# Mutating a minibinder against a thioesterase family protein

The target was a thioesterase family protein from Nisaea.

Target sequence: MSSGLGGHGSLSDYAVTDELRARFHIPEEWRFAIPKLVEWRDCDGFAHVNHTAYFSWYESLRNIYFEVLGHPRHAMNVPGLVMKHLESDYIRGLSYHVPICVTGRTVSMRNTSMVMEYATWDEQGCCNWSTQLFVMIVNSTGQKAPISDDLRAAIIDLDHPEQS

Starting binder: MRIKVIRDFDSKEKKLLVKVQRFRDDSPEAIRRSIRETRRRALAAQEEEEKEPDPGLLLLYELMNR

Backbone model:
């Protein structure tokens, strides 16, 4: 069953294949990817990608990432994520209908927080890079929550993040 | 021309801090340096955040998850 039809998929459906790595020049540390075409709704009136579109792509990737790791963002009793720090590097612009690959990974985990990196790749390499700090919270109280053992293990297996 | 956007949410002061930087140097070396600095700042922010007991995150959660 294809995972690209808007439903839940498995981790293998989002692997960075050898084909994607070669086509988009994606380094080996990236292991989670969503290939797509730049859509009209991503663009401003000059057919260039709006700066906010990257956030939408990374948010979509993040939701899928956690869902396939067994921690769906929208389920009732699942702890929430809040963003505390964001940096984005806008390296090269993108145009309508360009094929791209959107990637994400966790680079550091602590007790209640994680740093994730995201990037957008075209056929010439990296176009956008974002580094984001998230804190896990209990949805009903807003209090910090530890990253669960199951989620931590899944992230370790996938992304090999720094831990301290 | 490259553009870097930095956004920090300071939950103690309930303030969003935004900085925009423009760079003419788009060499591979400059981009790699920029990415390393971005990672370093996020890791530093993570270290400081882990020291905080939990001030004011409930409001931010409601905005991000609704």
């Amino acid at each position: 069953m294809s995972s690209g039809l808007g439903g839940h998929g498995s981790l293998s459906d989002y692997a960075v294949t050898d084909e994607l790595r070669a086509r988009f020049h994606i380094p080996e540390e990236w292991r989670f990817a969503i290939p797509k075409l730049v859509e009209w709704r991503d663009c401003d009136g000059f057919a260039h990608v709006n700066h906010t579109a990257y956030f939408s792509w990374y948010e979509s990737l993040r939701n899928i990432y956690f869902e396939v790791l067994g921690h769906p963002r929208h389920a009732m009793n699942v702890p929430g994520l809040v963003m505390k720090h964001l940096e984005s590097d806008y390296i090269r612009g993108l145009s309508y209908h360009v094929p791209i690959c959107v990637t994400g990974r966790t680079v550091s985990m602590r007790n209640t927080s994680m740093v994730m990196e995201y990037a957008t790749w075209d056929e010439q390499g990296c176009c956008n890079w974002s580094t984001q700090l998230f804190v896990m919270i209990v949805n009903s109280t807003g209090q910090k929550a530890p990253i669960s053992d199951d989620l931590r293990a899944a992230i370790i297996d996938l992304d090999h993040p720094e831990q301290s | 021309m490259r553009i870097k956007v930095i956004r920090d949410f300071d939950s103690k002061e309930k303030k969003l801090l935004v900085k925009v930087q423009r760079f003419r140097d788009d060499s591979p070396e400059a981009i790699r340096r920029s990415i390393r600095e971005t990672r370093r700042r996020a890791l530093a922010a993570q270290e400081e955040e882990e020291k905080e007991p939990d001030p004011g995150l409930l409001l931010l959660y409601e905005l991000m998850n609704r």

All structures and binding outcomes described here were predicted by computation, not measured.

## Step 1: A42E and D54E

Binder A42, in helix 1, rested against target V115 and T131, while loop residue D54 grazed target K144. The pair of mutations was computed to be unfavorable, so the starting binder remained the incumbent.

E42 formed hydrogen bonds to target H85 and the L133 backbone but lay near the negative charge of target E87. E54 had no lasting contact, and binder D8 lost its hydrogen bond to target H85. Crowding and repulsion may have outweighed the new bonds.

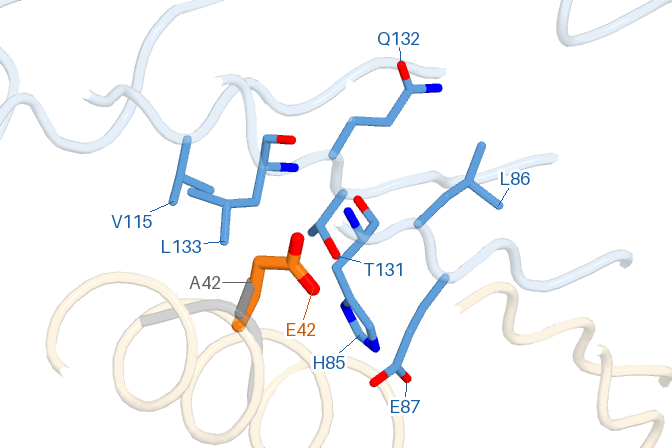
A42E near target H85, E87 and L133, with the old side chain gray, the new one orange and target residues blue. Each close-up shows one of several predicted models, with close polar atoms joined by dashes; the text follows the consensus of the predictions, so the two can differ.

## Step 2: R2D and L58V

In binder strand 1, R2 formed a salt bridge with target D89 and touched I91. Binder L58, in helix 2, had no stable contact. This combination was computed to be unfavorable and was dropped.

Neither replacement engaged the target, and the binder shifted. Its I3 lost a backbone hydrogen bond to target Y90, and its K4 lost salt bridges to target E87 and D89. An acid near this acidic patch plausibly loosened the strand.

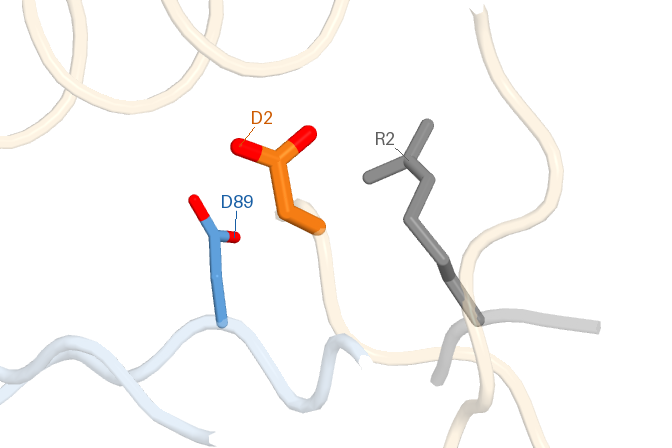
R2D and target D89, with the old binder superimposed on the new pose.

## Step 3: R7Y and D54H

R7, in binder strand 1, lay against target L86 and shared a backbone hydrogen bond with it. Binder D54 brushed target K144. The computed effect was neutral, and the incumbent stayed.

Y7 kept both interactions, as expected for pairing that relies on backbone atoms, and H54 remained peripheral. Binder K4 lost its salt bridge to target D89.

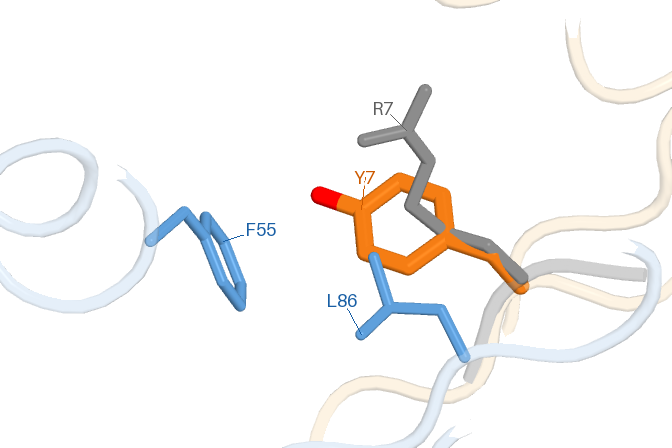
R7Y with target F55 and L86.

## Step 4: S34A and E47D

Along binder helix 1, S34 hydrogen-bonded to target D89 and E47 formed a salt bridge with target R110. Mutating both was computed to be neutral, so neither change was kept.

A34 could not make the hydrogen bond, but the shorter D47 still reached target R110. Target K84 exchanged binder E49 for D8 as its salt-bridge partner. Gains and losses may have balanced.

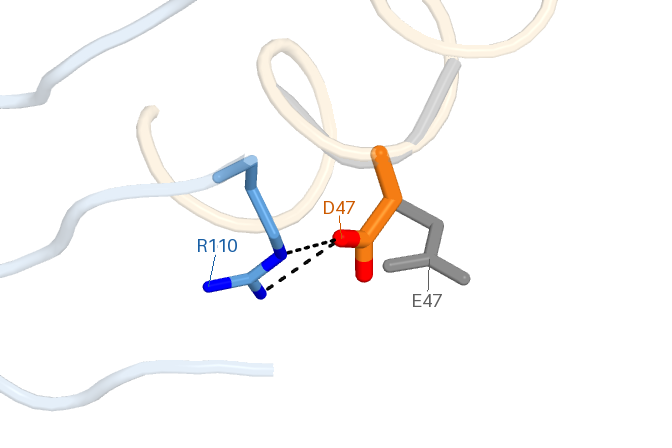
E47D with target R110.

## Step 5: F9W and Q46L

Binder F9, in strand 1, paired with the backbone of target K84. Binder Q46, in helix 1, hydrogen-bonded to target S108 and S113 and touched R110, V115 and L133. The variant was computed to be level with the incumbent, which stayed.

W9 preserved the pairing and added packing against target K84. L46 gave up the hydrogen bonds but filled much the same site, so nonpolar contact may have compensated.

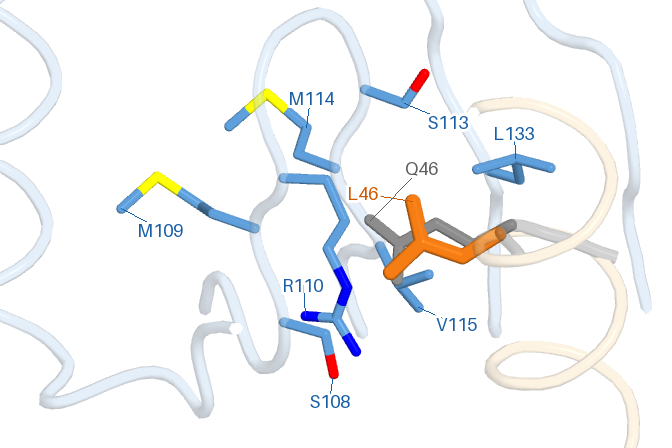
Q46L among target S108, R110, S113, V115 and L133.

## Step 6: R7I and D54E

Binder R7 paired with and leaned on target L86, while binder D54 only skimmed target K144. These mutations were computed to be neutral and were not carried forward.

I7 reproduced the arginine's contacts, suggesting that this position did not need a charge, and E54 stayed marginal. Helix 2 gained contacts with target L81, V82 and F134 without a net benefit.

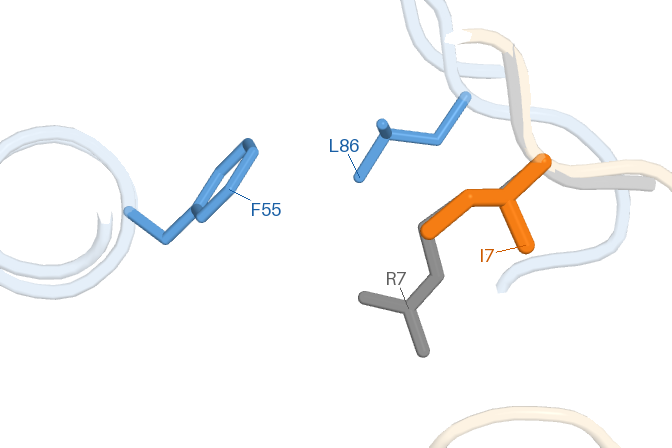
R7I with target F55 and L86.

## Step 7: T38S and L60A

T38, in binder helix 1, hydrogen-bonded to target E87 and packed against E87 and T131. Binder L60, in helix 2, lightly touched target V82 and M83. Together the mutations were computed to be favorable, and both entered the incumbent.

S38 retained its interactions with target E87 but no longer touched T131, while A60 stayed peripheral. Binder E50, L57 and Y61 gained contacts with target N111, V135 and V82, respectively. Smaller side chains may have let the helices settle, though neither mutation was tested alone.

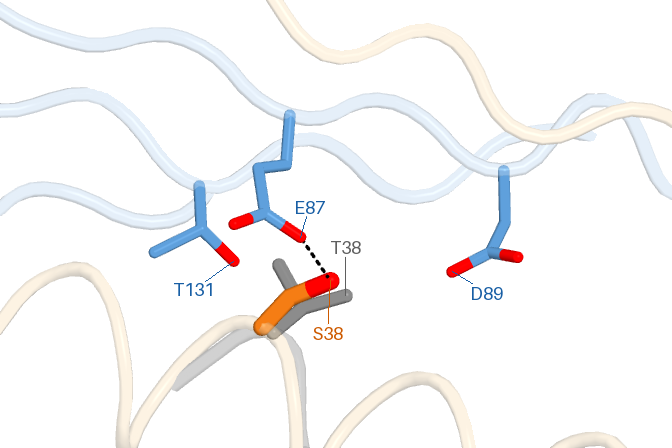
T38S with target E87, D89 and T131.

## Step 8: I3A and A42L

Binder I3, in strand 1, paired with the backbone of target Y90, and binder A42 touched target V115. The result was computed to be unfavorable, leaving the incumbent unchanged.

A3 kept the pairing. L42 reached further, to target H85, E87 and T131 through L133, but binder K4 lost its salt bridge to target E87. As in step 1, bulk at position 42 may have disturbed neighboring interactions.

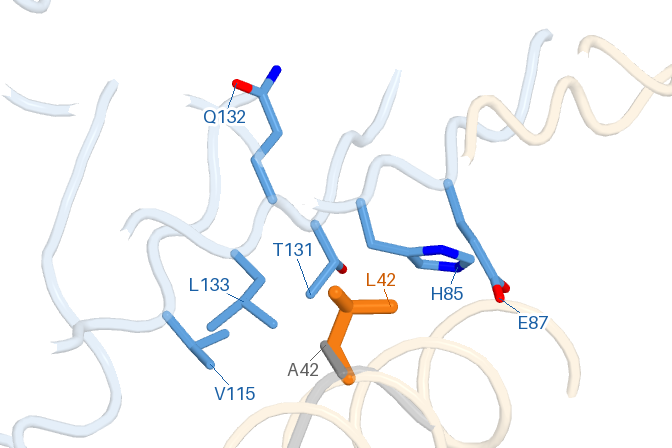
A42L among target H85, E87, V115, T131 and L133.

## Step 9: V5L and M64I

V5, in binder strand 1, paired with the backbone of target S88 and touched Y90. Binder M64, in helix 2, lay against target M83. With the effect computed to be neutral, the incumbent stood.

L5 held the pairing while its side chain contacted target F55 and L86 instead. I64 had no persistent contact, and binder L57 left target V135. The strand's new packing possibly offset these losses.

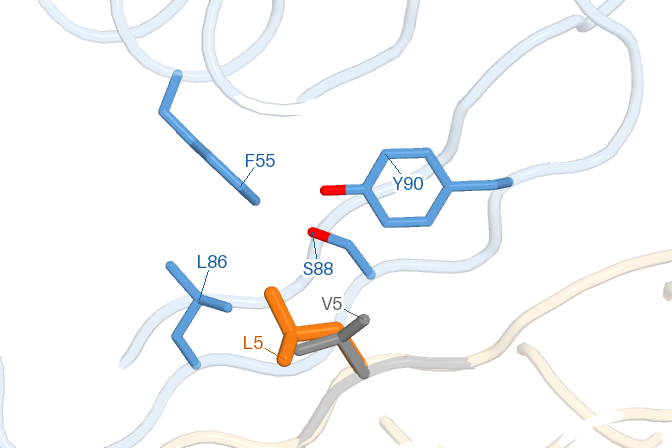
V5L with target F55, L86, S88 and Y90.

## Step 10: R2F and Y61R

Binder R2 formed a salt bridge with target D89, and Y61, in binder helix 2, rested on target V82. The pair was computed to be favorable, and this variant became the incumbent.

F2 replaced the salt bridge with packing against target D89. R61 still touched target V82 and added a hydrogen bond to N139. Arginine's long stem and polar tip may suit these two partners, although its contribution was not separated from that of F2.

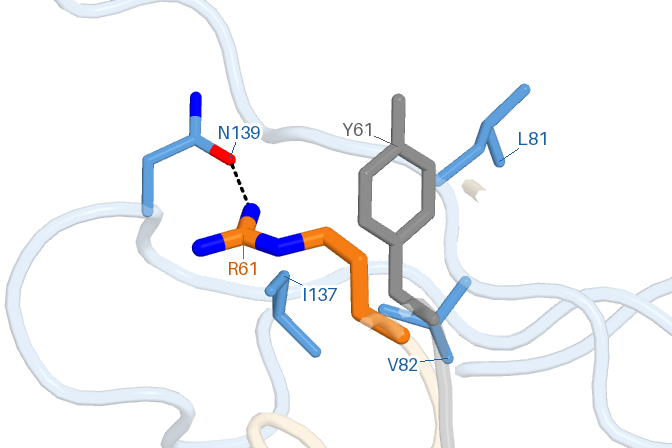
Y61R with target L81, V82, I137 and N139.

## Step 11: D8H and A45I

Binder D8, in strand 1, touched and hydrogen-bonded to target H85. Binder A45, in helix 1, scarcely reached target L133. The incumbent took on both mutations, which together were computed to be favorable.

H8 preserved the aspartate's contacts, while I45 packed against target H85 and L133. Binder D54 also gained a salt bridge to target K84. Isoleucine plausibly filled space that alanine had left empty, but the gain belonged to the pair.

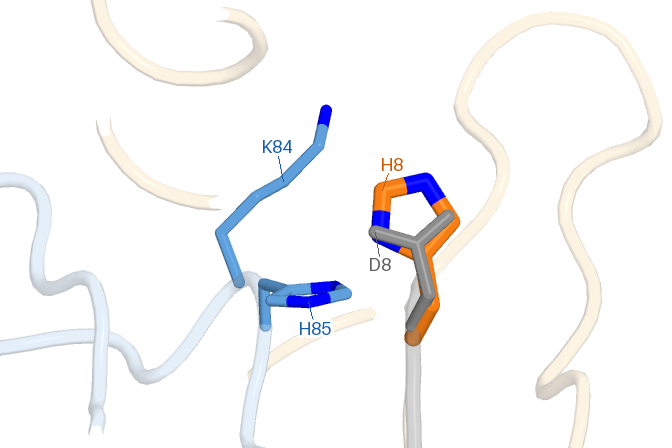
D8H with target K84 and H85.

## Step 12: I3F and H8S

In the binder strand, I3 paired with the backbone of target Y90, and H8 touched and hydrogen-bonded to target H85. This step was computed to be neutral and was set aside.

F3 added packing against target H51 and Y90. S8 maintained both contacts with target H85, suggesting that histidine was not essential at position 8.

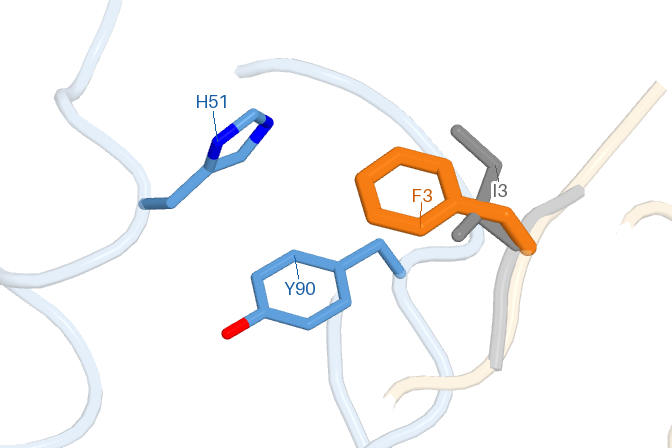
I3F with target H51 and Y90.

## Step 13: I45A and M64F

Binder I45 sat against target H85 and L133, and binder M64 against target M83 and H85. Replacing them was computed to be unfavorable, so both stayed.

A45 lost target L133, while F64 contacted target M83 and K84. Binder E50 also lost contacts with target N111 and T112. The result fit a need for bulk at position 45, though F64 could have shared the blame.

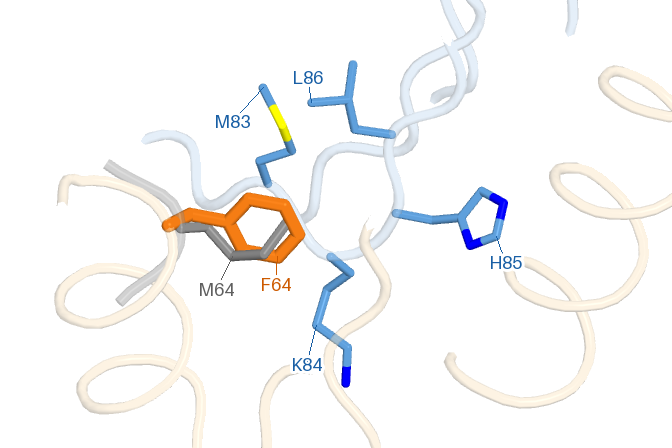
M64F with target M83, K84, H85 and L86.

## Step 14: L43P and I45Y

Within binder helix 1, L43 touched target V115, and I45 touched target H85 and L133. The computed outcome was neutral, and the incumbent was retained.

P43 hardly reached target V115, and Y45 kept only H85. Proline usually strains a helix, yet no net penalty appeared. New packing of binder R39 against target E117 and W129 may have compensated.

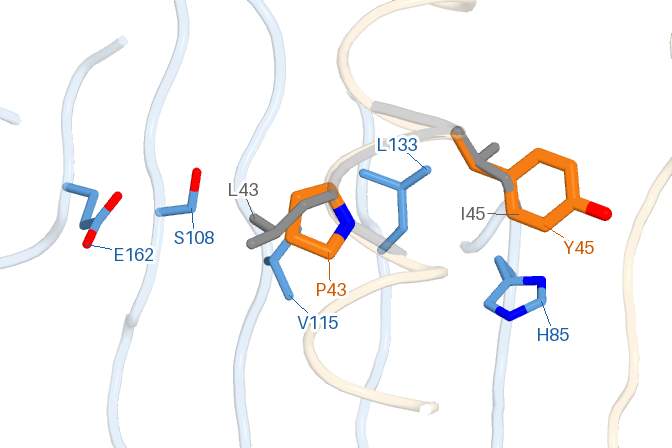
I45Y and L43P near target H85, V115 and L133.

## Step 15: L57V and M64A

In binder helix 2, L57 contacted target V135, I137 and K144, while M64 contacted target M83 and H85. Shortening both was computed to be unfavorable, and the variant was discarded.

V57 touched target V82 and I137, and A64 had no stable partner. Binder D54 lost its salt bridge, and binder L58 lost target T141. Reduced packing along helix 2 was a likely cause, although position 64 had lost contact in step 9 without a net cost.

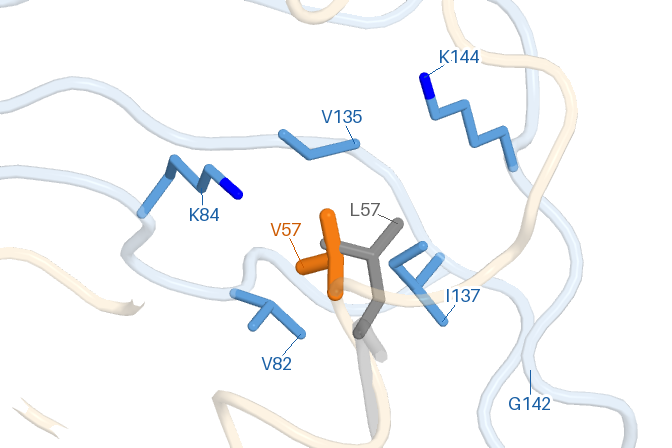
L57V among target V82, V135, I137 and K144.

## Step 16: F2R and E49D

Binder F2 lay against target D89. E49, in binder helix 1, formed salt bridges with target K84 and K144 and packed against both and V135. Computed to be neutral, the pair did not displace the incumbent.

R2 restored its salt bridge to target D89, and D49 kept both lysine bridges despite less packing. This hinted that charge mattered more than length at position 49, and that step 10 owed more to Y61R than to R2F.

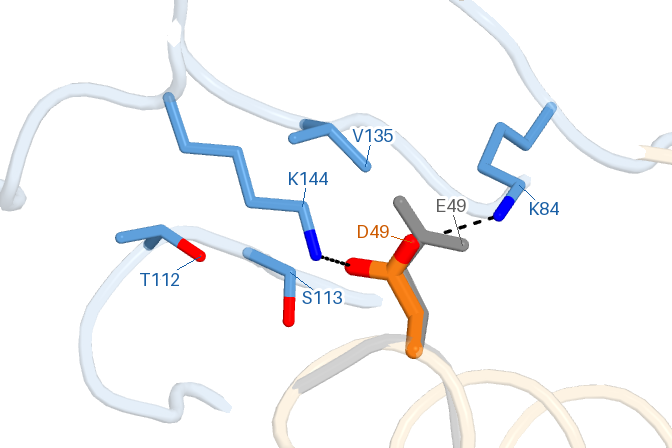
E49D with target K84, V135 and K144.

## Step 17: A42R and D54P

Binder A42 touched target V115, and binder D54 formed a salt bridge with target K84. These mutations were computed to be unfavorable, and neither was adopted.

R42 gained a salt bridge to target E117 and a hydrogen bond to T131, but binder Q46 lost its bond to the target S113 backbone. P54 touched target Q143 and could not bridge to K84. Bulk at position 42, the missing acid, or both could have been responsible.

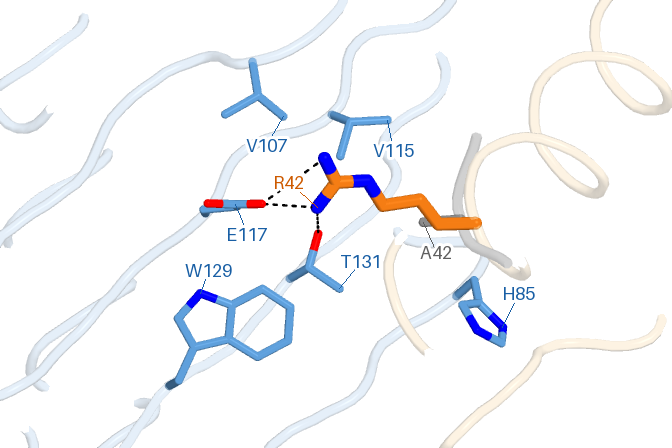
A42R with target V115, E117, W129 and T131.

## Step 18: R7A and E49F

Binder R7 paired with and touched target L86, while binder E49 bridged target K84 and K144. The incumbent held, as the change was computed to be unfavorable.

A7 retained both contacts. F49 packed against target K84, S113, V135 and K144 but formed no salt bridges, and binder D54 lost its own. Leaving the two lysines without these acids was the likeliest explanation.

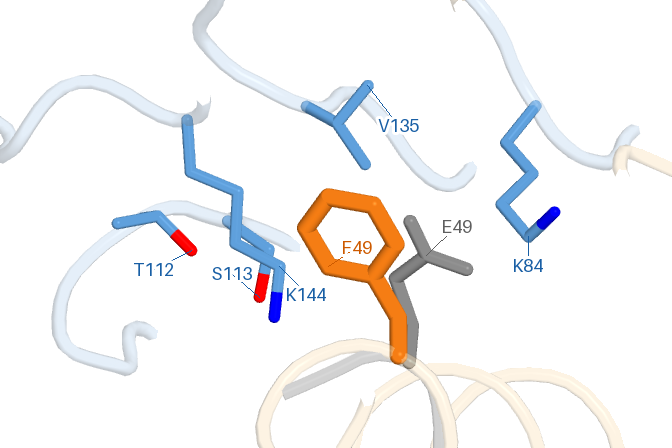
E49F among target K84, S113, V135 and K144.

## Step 19: I35M and L58T

I35, in binder helix 1, rested on target W129, and binder L58 on target T141 and G142. The combination was computed to be unfavorable and was not kept.

M35 still contacted target W129, whereas T58 only grazed target G142. Binder D54 again lost its salt bridge. Weaker packing against the target loop may have contributed, but this would not explain step 2, where L58 had no stable contact to lose.

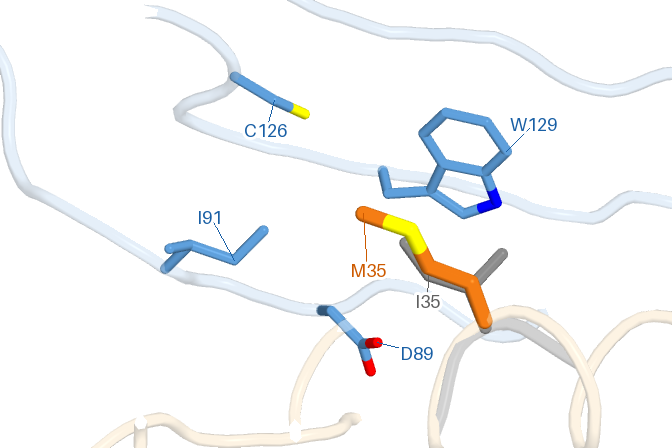
I35M with target D89, I91, C126 and W129.

## The resulting design

The overall best was the incumbent from step 11, carrying R2F, D8H, T38S, A45I, L60A and Y61R. It was computed to be far more favorable than the starting binder, and its interface was predicted with confidence.

Final binder: MFIKVIRHFDSKEKKLLVKVQRFRDDSPEAIRRSIRESRRRALAIQEEEEKEPDPGLLLARELMNR

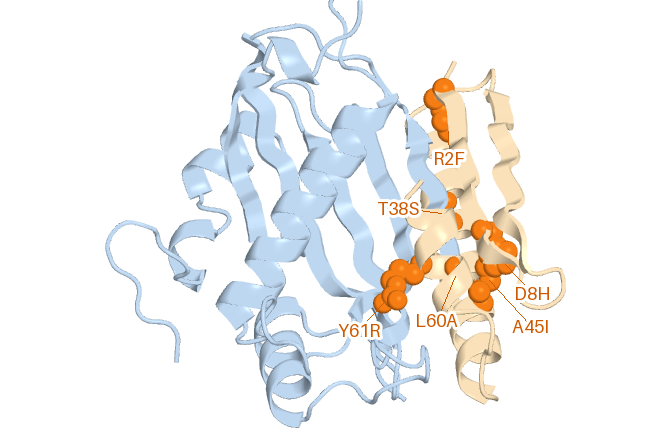
The whole final complex, with the target pale blue, the binder pale orange and side chains that differ from the start as orange spheres.

## What this target wants from a binder

The predictions favored a binder strand whose positions 3, 5, 7 and 9 paired with the backbone of target Y90, S88, L86 and K84. Side chains there were fairly permissive. Beside them, binder K4 complemented target E87 and D89, and a polar residue at position 8 hydrogen-bonded to target H85.

On binder helix 1, the favored pattern was isoleucine at 35 against target W129, serine at 38 for target E87, alanine at 42, and a bulky residue at 45 over target H85. An acid at 49 served target K84 and K144, while binder Q46 and E50 hydrogen-bonded around target S113. Beyond that helix, the predictions favored binder D54 near target K84, leucines at 57 and 58, and arginine at 61 reaching target V82 and N139.

The changes to avoid were enlarging binder position 42, placing an acid at 2, removing the charge at 49, and shrinking 45, 57 or 58. Because the mutations came in pairs, each preference remained an inference. The most consistent was at position 42, where glutamate, leucine and arginine all added contacts, yet every variant carrying one was computed to be unfavorable.